Designing a minibinder against a PadR family transcriptional regulator

The target is a PadR family transcriptional regulator from the Terrabacteria group.

Target sequence: MARQQDSIESYQVEMRRGVLVMAVLSQLYKPAYGYELVKTLTEKDLPIEGNTIYPLLRRLEGQGLLKSDWNTDQAKPRKFYMITAQGKKLHARMKDYWYRSIANVHDLLENQNDK

Starting binder sequence: SSEEEEEELDGLMQLKYDAQEAIKELEENGEEAIEEIKKELKQIIKKLKIFLGDDFPVSPSKVDGMSEEELEYFMKKLYKYIEYLLNQ

Backbone model:
């Protein structure tokens, strides 16, 4: 019983990880800073720590899916990210796959082999 | 405020990762990467001066004369300094 409850939390983490890249890309159609992404994702029950979000953003930029620049118009420099054209194409395909996956998994759940 | 602190830490976190990537680039590419790394390091120094003002009296031009070994040493010191700032 207690181990079952601990186990469900770890599986929830895995499930959220599977949608994280798609969620991050969706929030970068307009420029945004890392701290804004953390706030937005946390509000949607996709909590992410700084030691995860910043390496992720830099990896996506290295893959050509994001671009970044520094805003120095204010008192403190802040680095913003925005999705590239390549990133938008990939995000659209990820979104289409996601909706098909929802339908497919729903069918599996409704047709369990517990006879 | 809590939000103002998050904004300040966000910039320092990005500079920490910029420094870390520059160190990795130098270790992997050595002398071929020196001029690009000097360019990147000048940007890190410029941004740190905005955060710290007179408390960070390092000129971007300081890197122009550095050898590969001097760059590596300086960047590692800089990384640790940014890490110190983040843990305040």
């Amino acid at each position: 019983m207690a181990r079952q409850q601990d186990s469900i939390e770890s599986y929830q983490v895995e499930m959220r990880r599977g949608v994280l890249v798609m969620a991050v890309l969706s929030q970068l159609y307009k420029p945004a800073y890392g701290y804004e992404l953390v706030k937005t994702l946390t509000e949607k029950d996709l909590p992410i720590e700084g030691n995860t979000i910043y390496p992720l953003l830099r990896r996506l930029e290295g893959q050509g899916l994001l671009k970044s620049d520094w805003n120095t118009d204010q008192a403190k420099p802040r680095k913003f990210y925005m999705i590239t054209a390549q990133g938008k194409k990939l995000h659209a395909r990820m979104k289409d796959y996601w909706y098909r996956s929802i339908a497919n998994v729903h069918d599996l759940l409704e047709n369990q082999n517990d006879k | 405020s809590s939000e103002e602190e998050e904004e300040e830490l966000d910039g320092l976190m990005q500079l920490k990762y910029d420094a870390q990537e520059a160190i990795k680039e130098l270790e992997e590419n050595g002398e071929e990467a020196i001029e690009e790394i000097k360019k990147e390091l000048k940007q890190i120094i410029k941004k740190l001066k905005i955060f710290l003002g007179d408390d960070f009296p390092v000129s971007p031009s300081k890197v122009d004369g550095m050898s590969e070994e001097e760059l590596e040493y300086f960047m590692k010191k800089l990384y640790k300094y940014i890490e110190y700032l983040l843990n305040q």

All structures and effects on binding described here are computed, not measured.

1. The L15->S variant is built from the starting design, which serves as the first parent. L15, in the binder's helix 1, rests against W70 on a target strand. The variant is predicted to be a much weaker binder. Serine's contacts cannot be read because the complex is not modelled reliably, but a small polar side chain is probably a poor substitute for leucine against an indole ring.

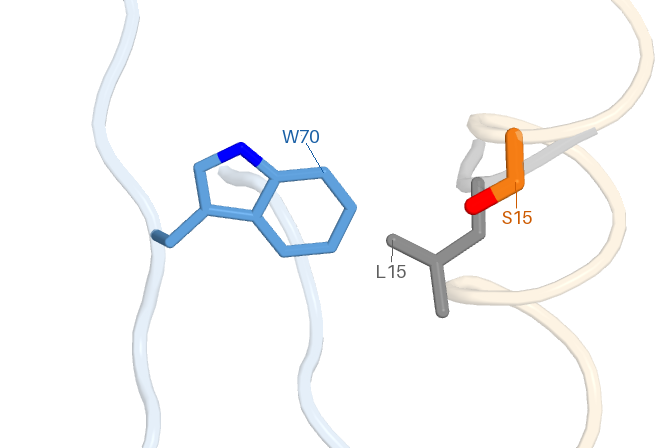
L15->S beside target W70, with the old side chain in gray, the new one in orange and target residues in blue. Dashes in these pictures mark polar contacts in a single prediction; the discussion ignores those that don't recur across predictions.

2. E21->Q removes a charge from helix 1, where E21 lies against target R58 and forms a salt bridge with it. Under this variant, interaction with the target is predicted to be strongly disfavoured, and no dependable binding arrangement emerges. Glutamine is nearly the same shape as glutamate, so the lost attraction to arginine is the likely cause.

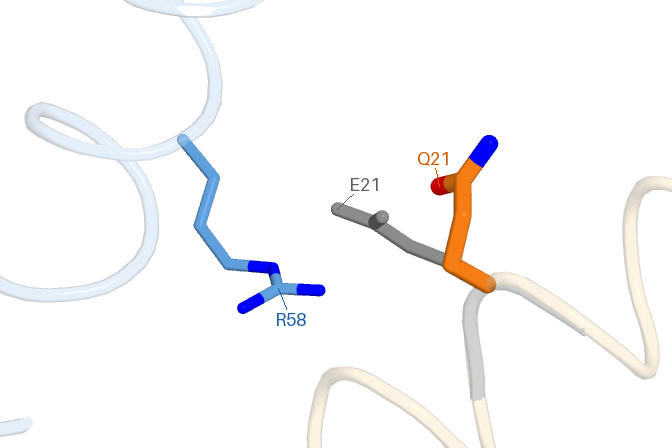
E21->Q near target R58, with the variant superimposed on the parent's pose.

3. Y17->H changes a helix 1 residue that contacts Y54, P55 and R58 on a target helix. The substitution is predicted to destabilize the complex. The binder's placement becomes uncertain, leaving no contacts to explain why histidine suits this site less well.

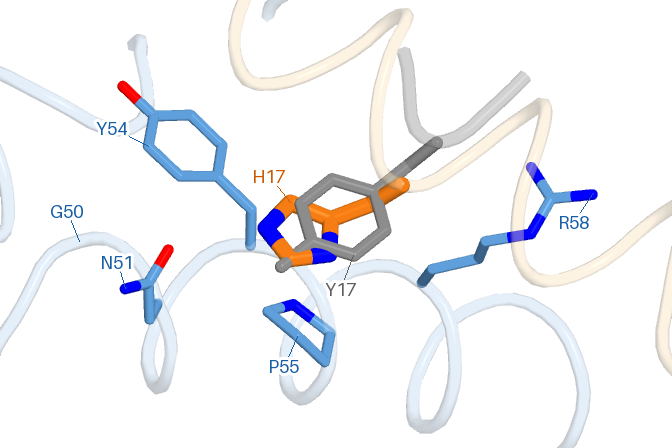
Y17->H with target G50, N51, Y54, P55 and R58.

4. L15->K replaces the leucine that meets target W70. Carrying it, the binder is expected to attach far less firmly. The model again settles on no trustworthy position. Lysine can lie favourably over an aromatic ring, but here its charged, flexible chain seems unable to replace a compact hydrophobic contact.

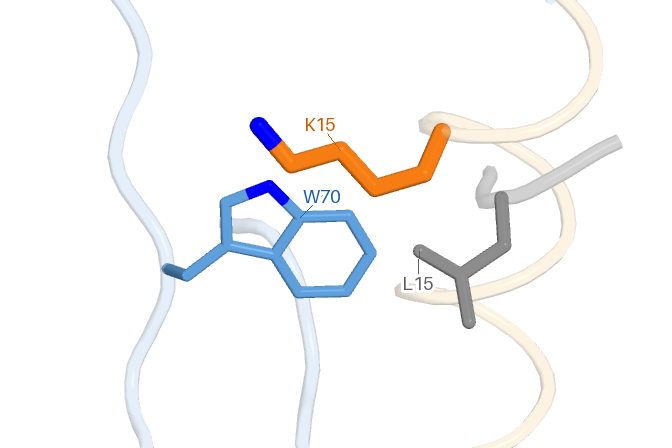
L15->K near target W70, with the variant overlaid on the parent's pose.

5. The D18->Y variant alters a helix 1 aspartate that forms salt bridges with target R58 and K79. It is predicted to be by far the weaker binder, and its docking is too uncertain to interpret. A plausible reason is that the bulky ring does not fit between these long target side chains.

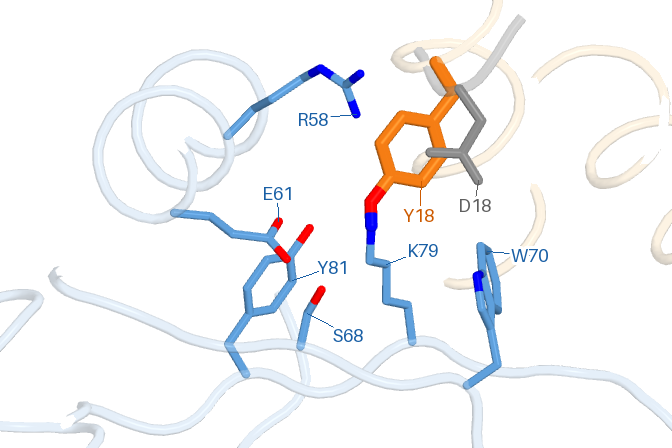
D18->Y among target R58, E61, S68, W70, K79 and Y81.

6. K47->M lies in the binder's helix 2, where the lysine contacts target W70 and the loop residue P77. Interaction is predicted to be favoured, and this variant becomes the parent. M47 keeps both contacts and also reaches T72. Elsewhere, binder E3 gains a salt bridge with target K39, binder Q14 settles against target Y81, and binder Y17 trades target R58 for N51. Methionine offers a similar reach without the charge, which probably suits the nonpolar faces of tryptophan and proline.

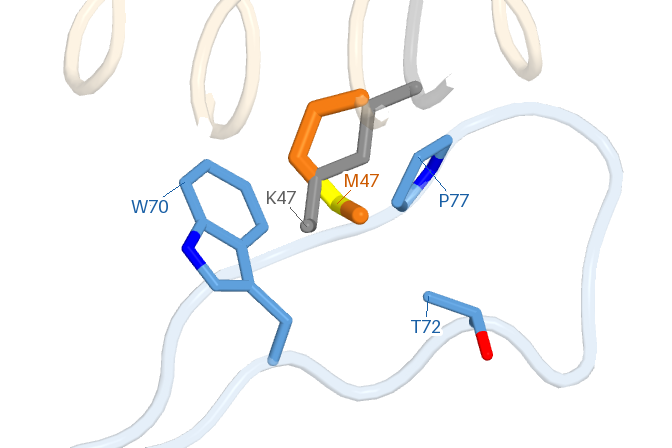
K47->M with target W70, T72 and P77.

7. L15->T puts threonine in place of the leucine against target W70, now with M47 present. The predicted outcome is a less stable complex. T15 still touches W70, but it is shorter and more polar and presumably covers the ring less well. Together with serine and lysine, it suggests that this position needs a substantial hydrophobic side chain.

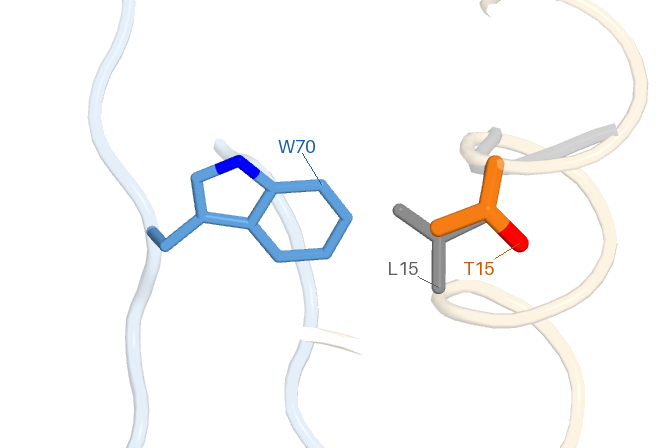
L15->T beside target W70.

8. M47->Q exchanges the methionine that spans target W70, T72 and P77. With this substitution, the binder is predicted to hold on less firmly. Q47 retains only the contact with W70. Glutamine is uncharged and of similar length, so the advantage of methionine appears to lie in its nonpolar character.

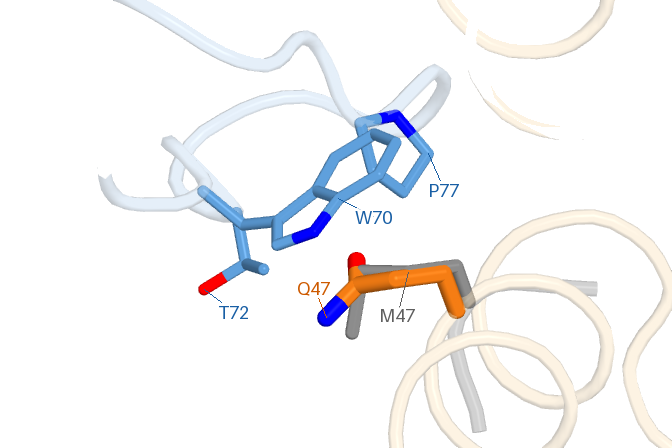
M47->Q with target W70, T72 and P77.

9. In the parent of Y17->N, the tyrosine contacts target G50, N51, Y54 and P55 and hydrogen bonds to the N51 backbone. The variant is predicted to be neither stronger nor weaker, and the parent stays. N17 touches Y54 and P55 and hydrogen bonds to the Y54 backbone instead. That bond may make up for the smaller contact surface, so a ring does not seem essential here.

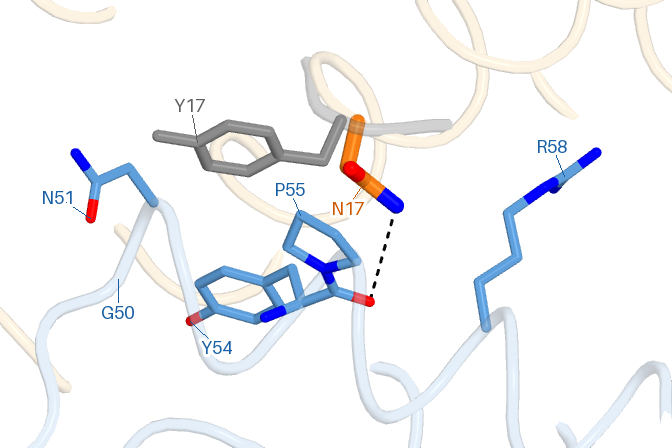
Y17->N with target G50, N51, Y54, P55 and R58.

10. M47->I puts a branched side chain where methionine meets target W70, T72 and P77. Interaction is expected to be essentially unaffected, and M47 is kept. I47 contacts W70 and P77 but not T72, while binder F51 loses contact with target K76. Hydrophobic coverage of W70 and P77 seems to matter more than the exact shape that provides it.

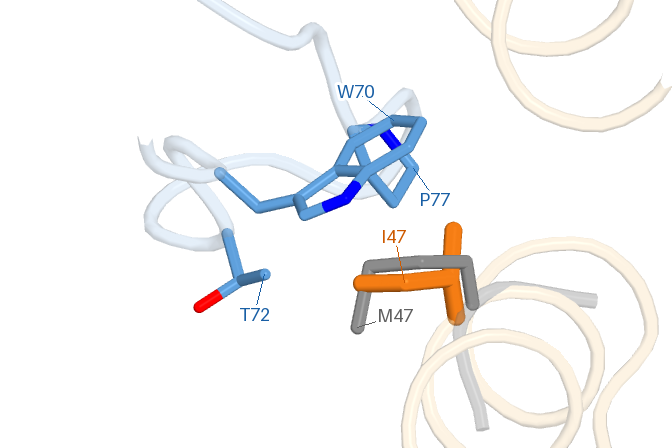
M47->I with target W70, T72 and P77.

11. E8->S shortens a helix 1 residue that only grazes K76 in a target loop. It is predicted to leave the stability of the complex about the same and is not carried forward. S8 sits against K76, but neither that contact nor the glutamate's charge appears to contribute much.

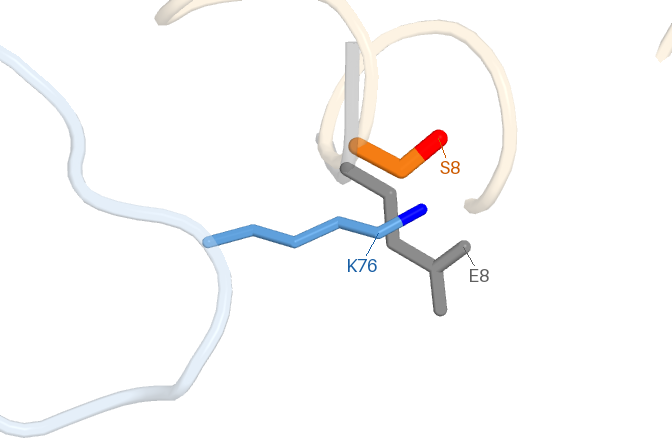
E8->S beside target K76.

12. E3->D shortens the acid near the start of helix 1 that pairs with target K39. The binder is expected to attach with about equal firmness, so E3 stays. D3 keeps the salt bridge, probably because the flexible lysine can accommodate either length.

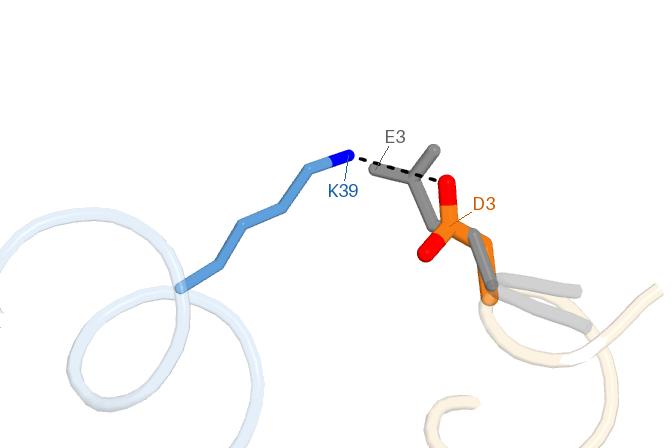
E3->D beside target K39.

13. The D18->T variant replaces the aspartate that bridges target R58 and K79. It is predicted to be the stronger binder and becomes the parent. T18 makes only marginal contact with R58, and both salt bridges are gone, so the contacts do not explain the gain. Those bridges may not have repaid the cost of removing aspartate from water. Since threonine succeeds where tyrosine does not, size probably matters more than charge here.

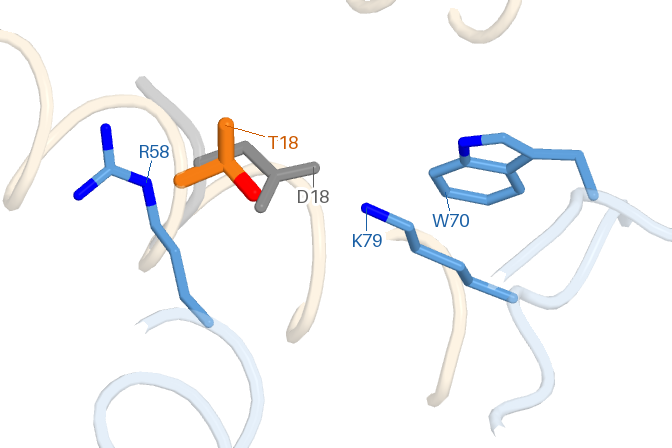
D18->T with target R58, W70 and K79.

14. Q43->W enlarges a helix 2 residue that lies against target W70. Interaction is predicted to be heavily disfavoured. W43 contacts W70 and T72, and helix 1 gains contacts with target G34, Y35 and R58. However, binder Y17 loses target G50 and N51, and binder E8 loses target K76. The large ring may push the binder into a poorer overall fit, which the new contacts do not offset.

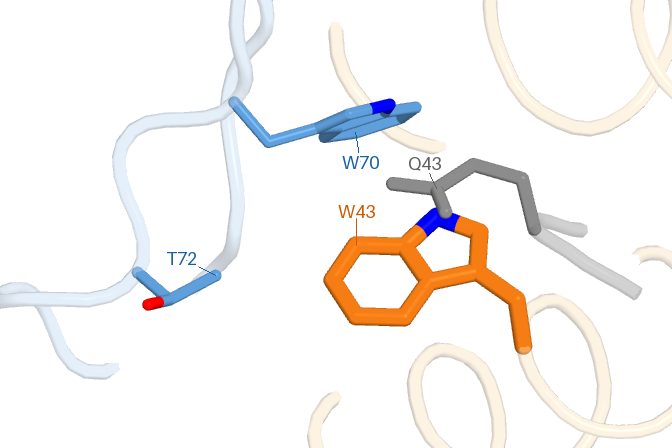
Q43->W with target W70 and T72.

15. E6->W changes a helix 1 glutamate that just brushes target Y35. The substitution is predicted to stabilize the complex, and the variant becomes the parent. W6 lies against target Y35, V38, G50 and Y54, and binder D10 gains contact with target R78. The indole likely covers a largely nonpolar patch that glutamate leaves unused.

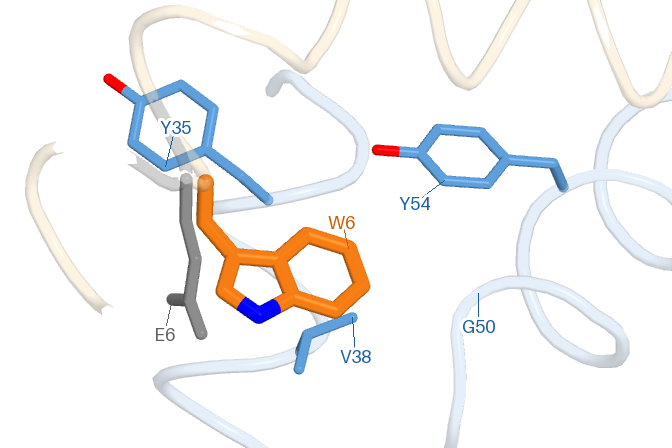
E6->W with target Y35, V38, G50 and Y54.

16. E40->Y replaces a helix 2 glutamate that forms a salt bridge with target R58. Carrying it, the binder is predicted to attach much less firmly. Y40 scarcely reaches R58. Binder T18 now hydrogen bonds to that arginine, binder D10 moves its backbone hydrogen bond from target Y35 to K79, and both W6 and D10 lose their packing against target Y54. The lost charge pair and the disturbed seating of helix 1 probably both contribute.

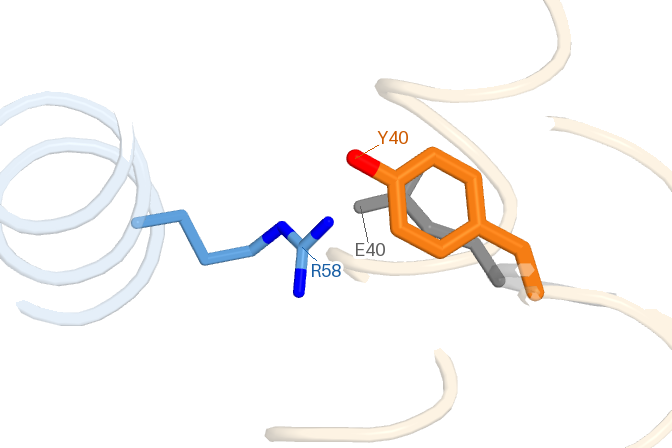
E40->Y beside target R58.

17. The Y17->V variant replaces the tyrosine lying over target G50, N51, Y54 and P55. It is predicted to be the weaker binder. V17 touches only Y54 and P55, and binder E3 no longer lies against target K39. Valine seems to give up surface without the compensating hydrogen bond that asparagine makes. Polarity alone is evidently not enough, given the result with histidine.

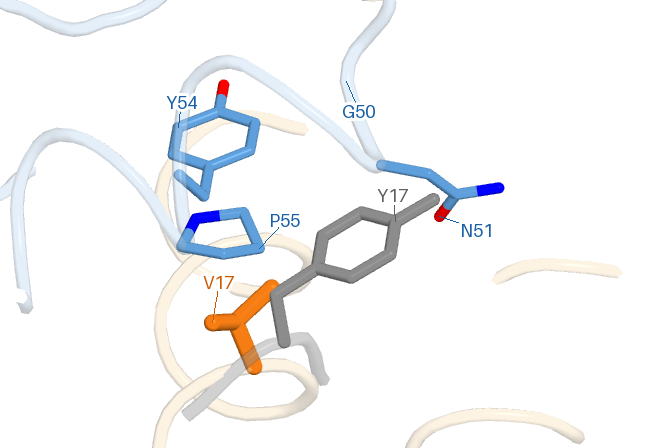
Y17->V with target G50, N51, Y54 and P55.

18. Q43->E adds a charge to the helix 2 residue that rests on target W70. Interaction is predicted to be favoured, and the variant becomes the parent. E43 keeps that contact, hydrogen bonds to W70 and forms a salt bridge with target K79. Unlike tryptophan, glutamate adds no bulk, and it probably helps by giving a partner to the lysine that once paired with binder D18.

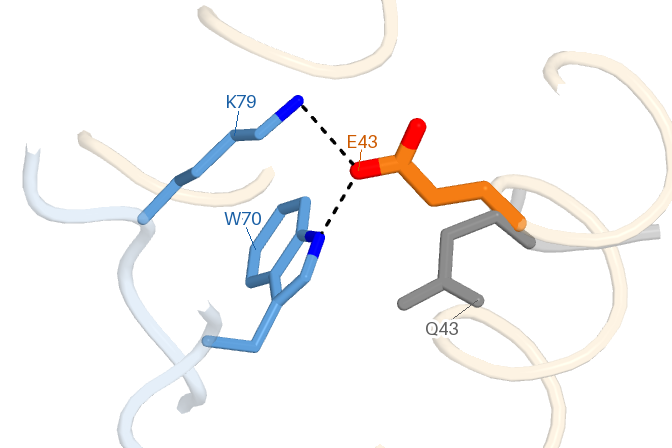
Q43->E with target W70 and K79.

19. F51->Y adds a hydroxyl to the helix 2 ring that contacts target K76 and P77. The complex is predicted to be about as stable as before, and F51 is retained. Y51 makes the same contacts, suggesting that the ring does the work and the hydroxyl adds little.

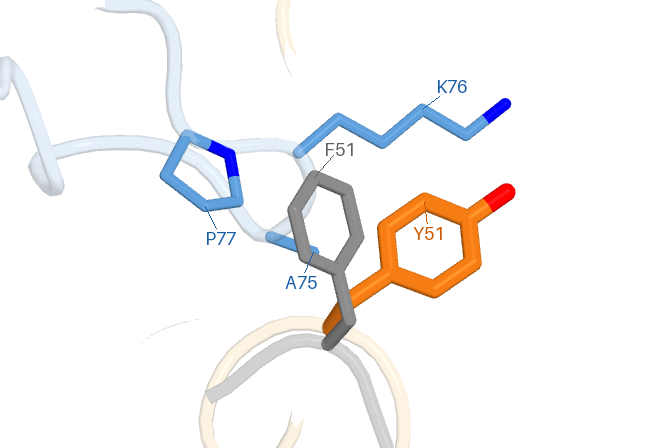
F51->Y with target A75, K76 and P77.

The best design carries E6->W/D18->T/Q43->E/K47->M. Its interface is modelled with confidence, and it is predicted to bind far better than the starting design.

Final binder sequence: SSEEEWEELDGLMQLKYTAQEAIKELEENGEEAIEEIKKELKEIIKMLKIFLGDDFPVSPSKVDGMSEEELEYFMKKLYKYIEYLLNQ

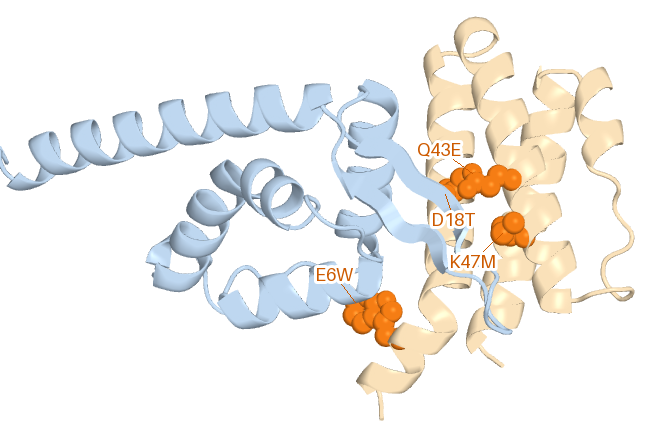
The final complex, with the target in pale blue, the binder in pale orange and the side chains that differ from the start as orange spheres.

Against this target, the predictions favor hydrophobic coverage of two patches. One, formed by target Y35, V38, G50 and Y54, takes a tryptophan at binder position 6. The other, around target W70 and P77, suits leucine at 15, methionine or isoleucine at 47, and phenylalanine or tyrosine at 51. Position 17, over target Y54 and P55, accepts tyrosine or asparagine. Binder E7, D10, M13, Q14 and I50 also line the modelled interface, but they are not varied, so their preferences remain unknown.

The predictions also favor acids facing the target's basic residues: glutamate at binder positions 21 and 40 near R58, and at 43 beside K79 and W70. In the final model, binder E21 lies against R58 while E25 and E40 form the salt bridges to it. Position 18 is the exception, where a small neutral threonine does better than aspartate. At the edges, position 3 takes either acid, and position 8 takes glutamate or serine.

The choices predicted to weaken binding are polar or charged side chains at 15 and 47, histidine or valine at 17, loss of the charge at 21, and bulky aromatic rings at 18, 40 and 43.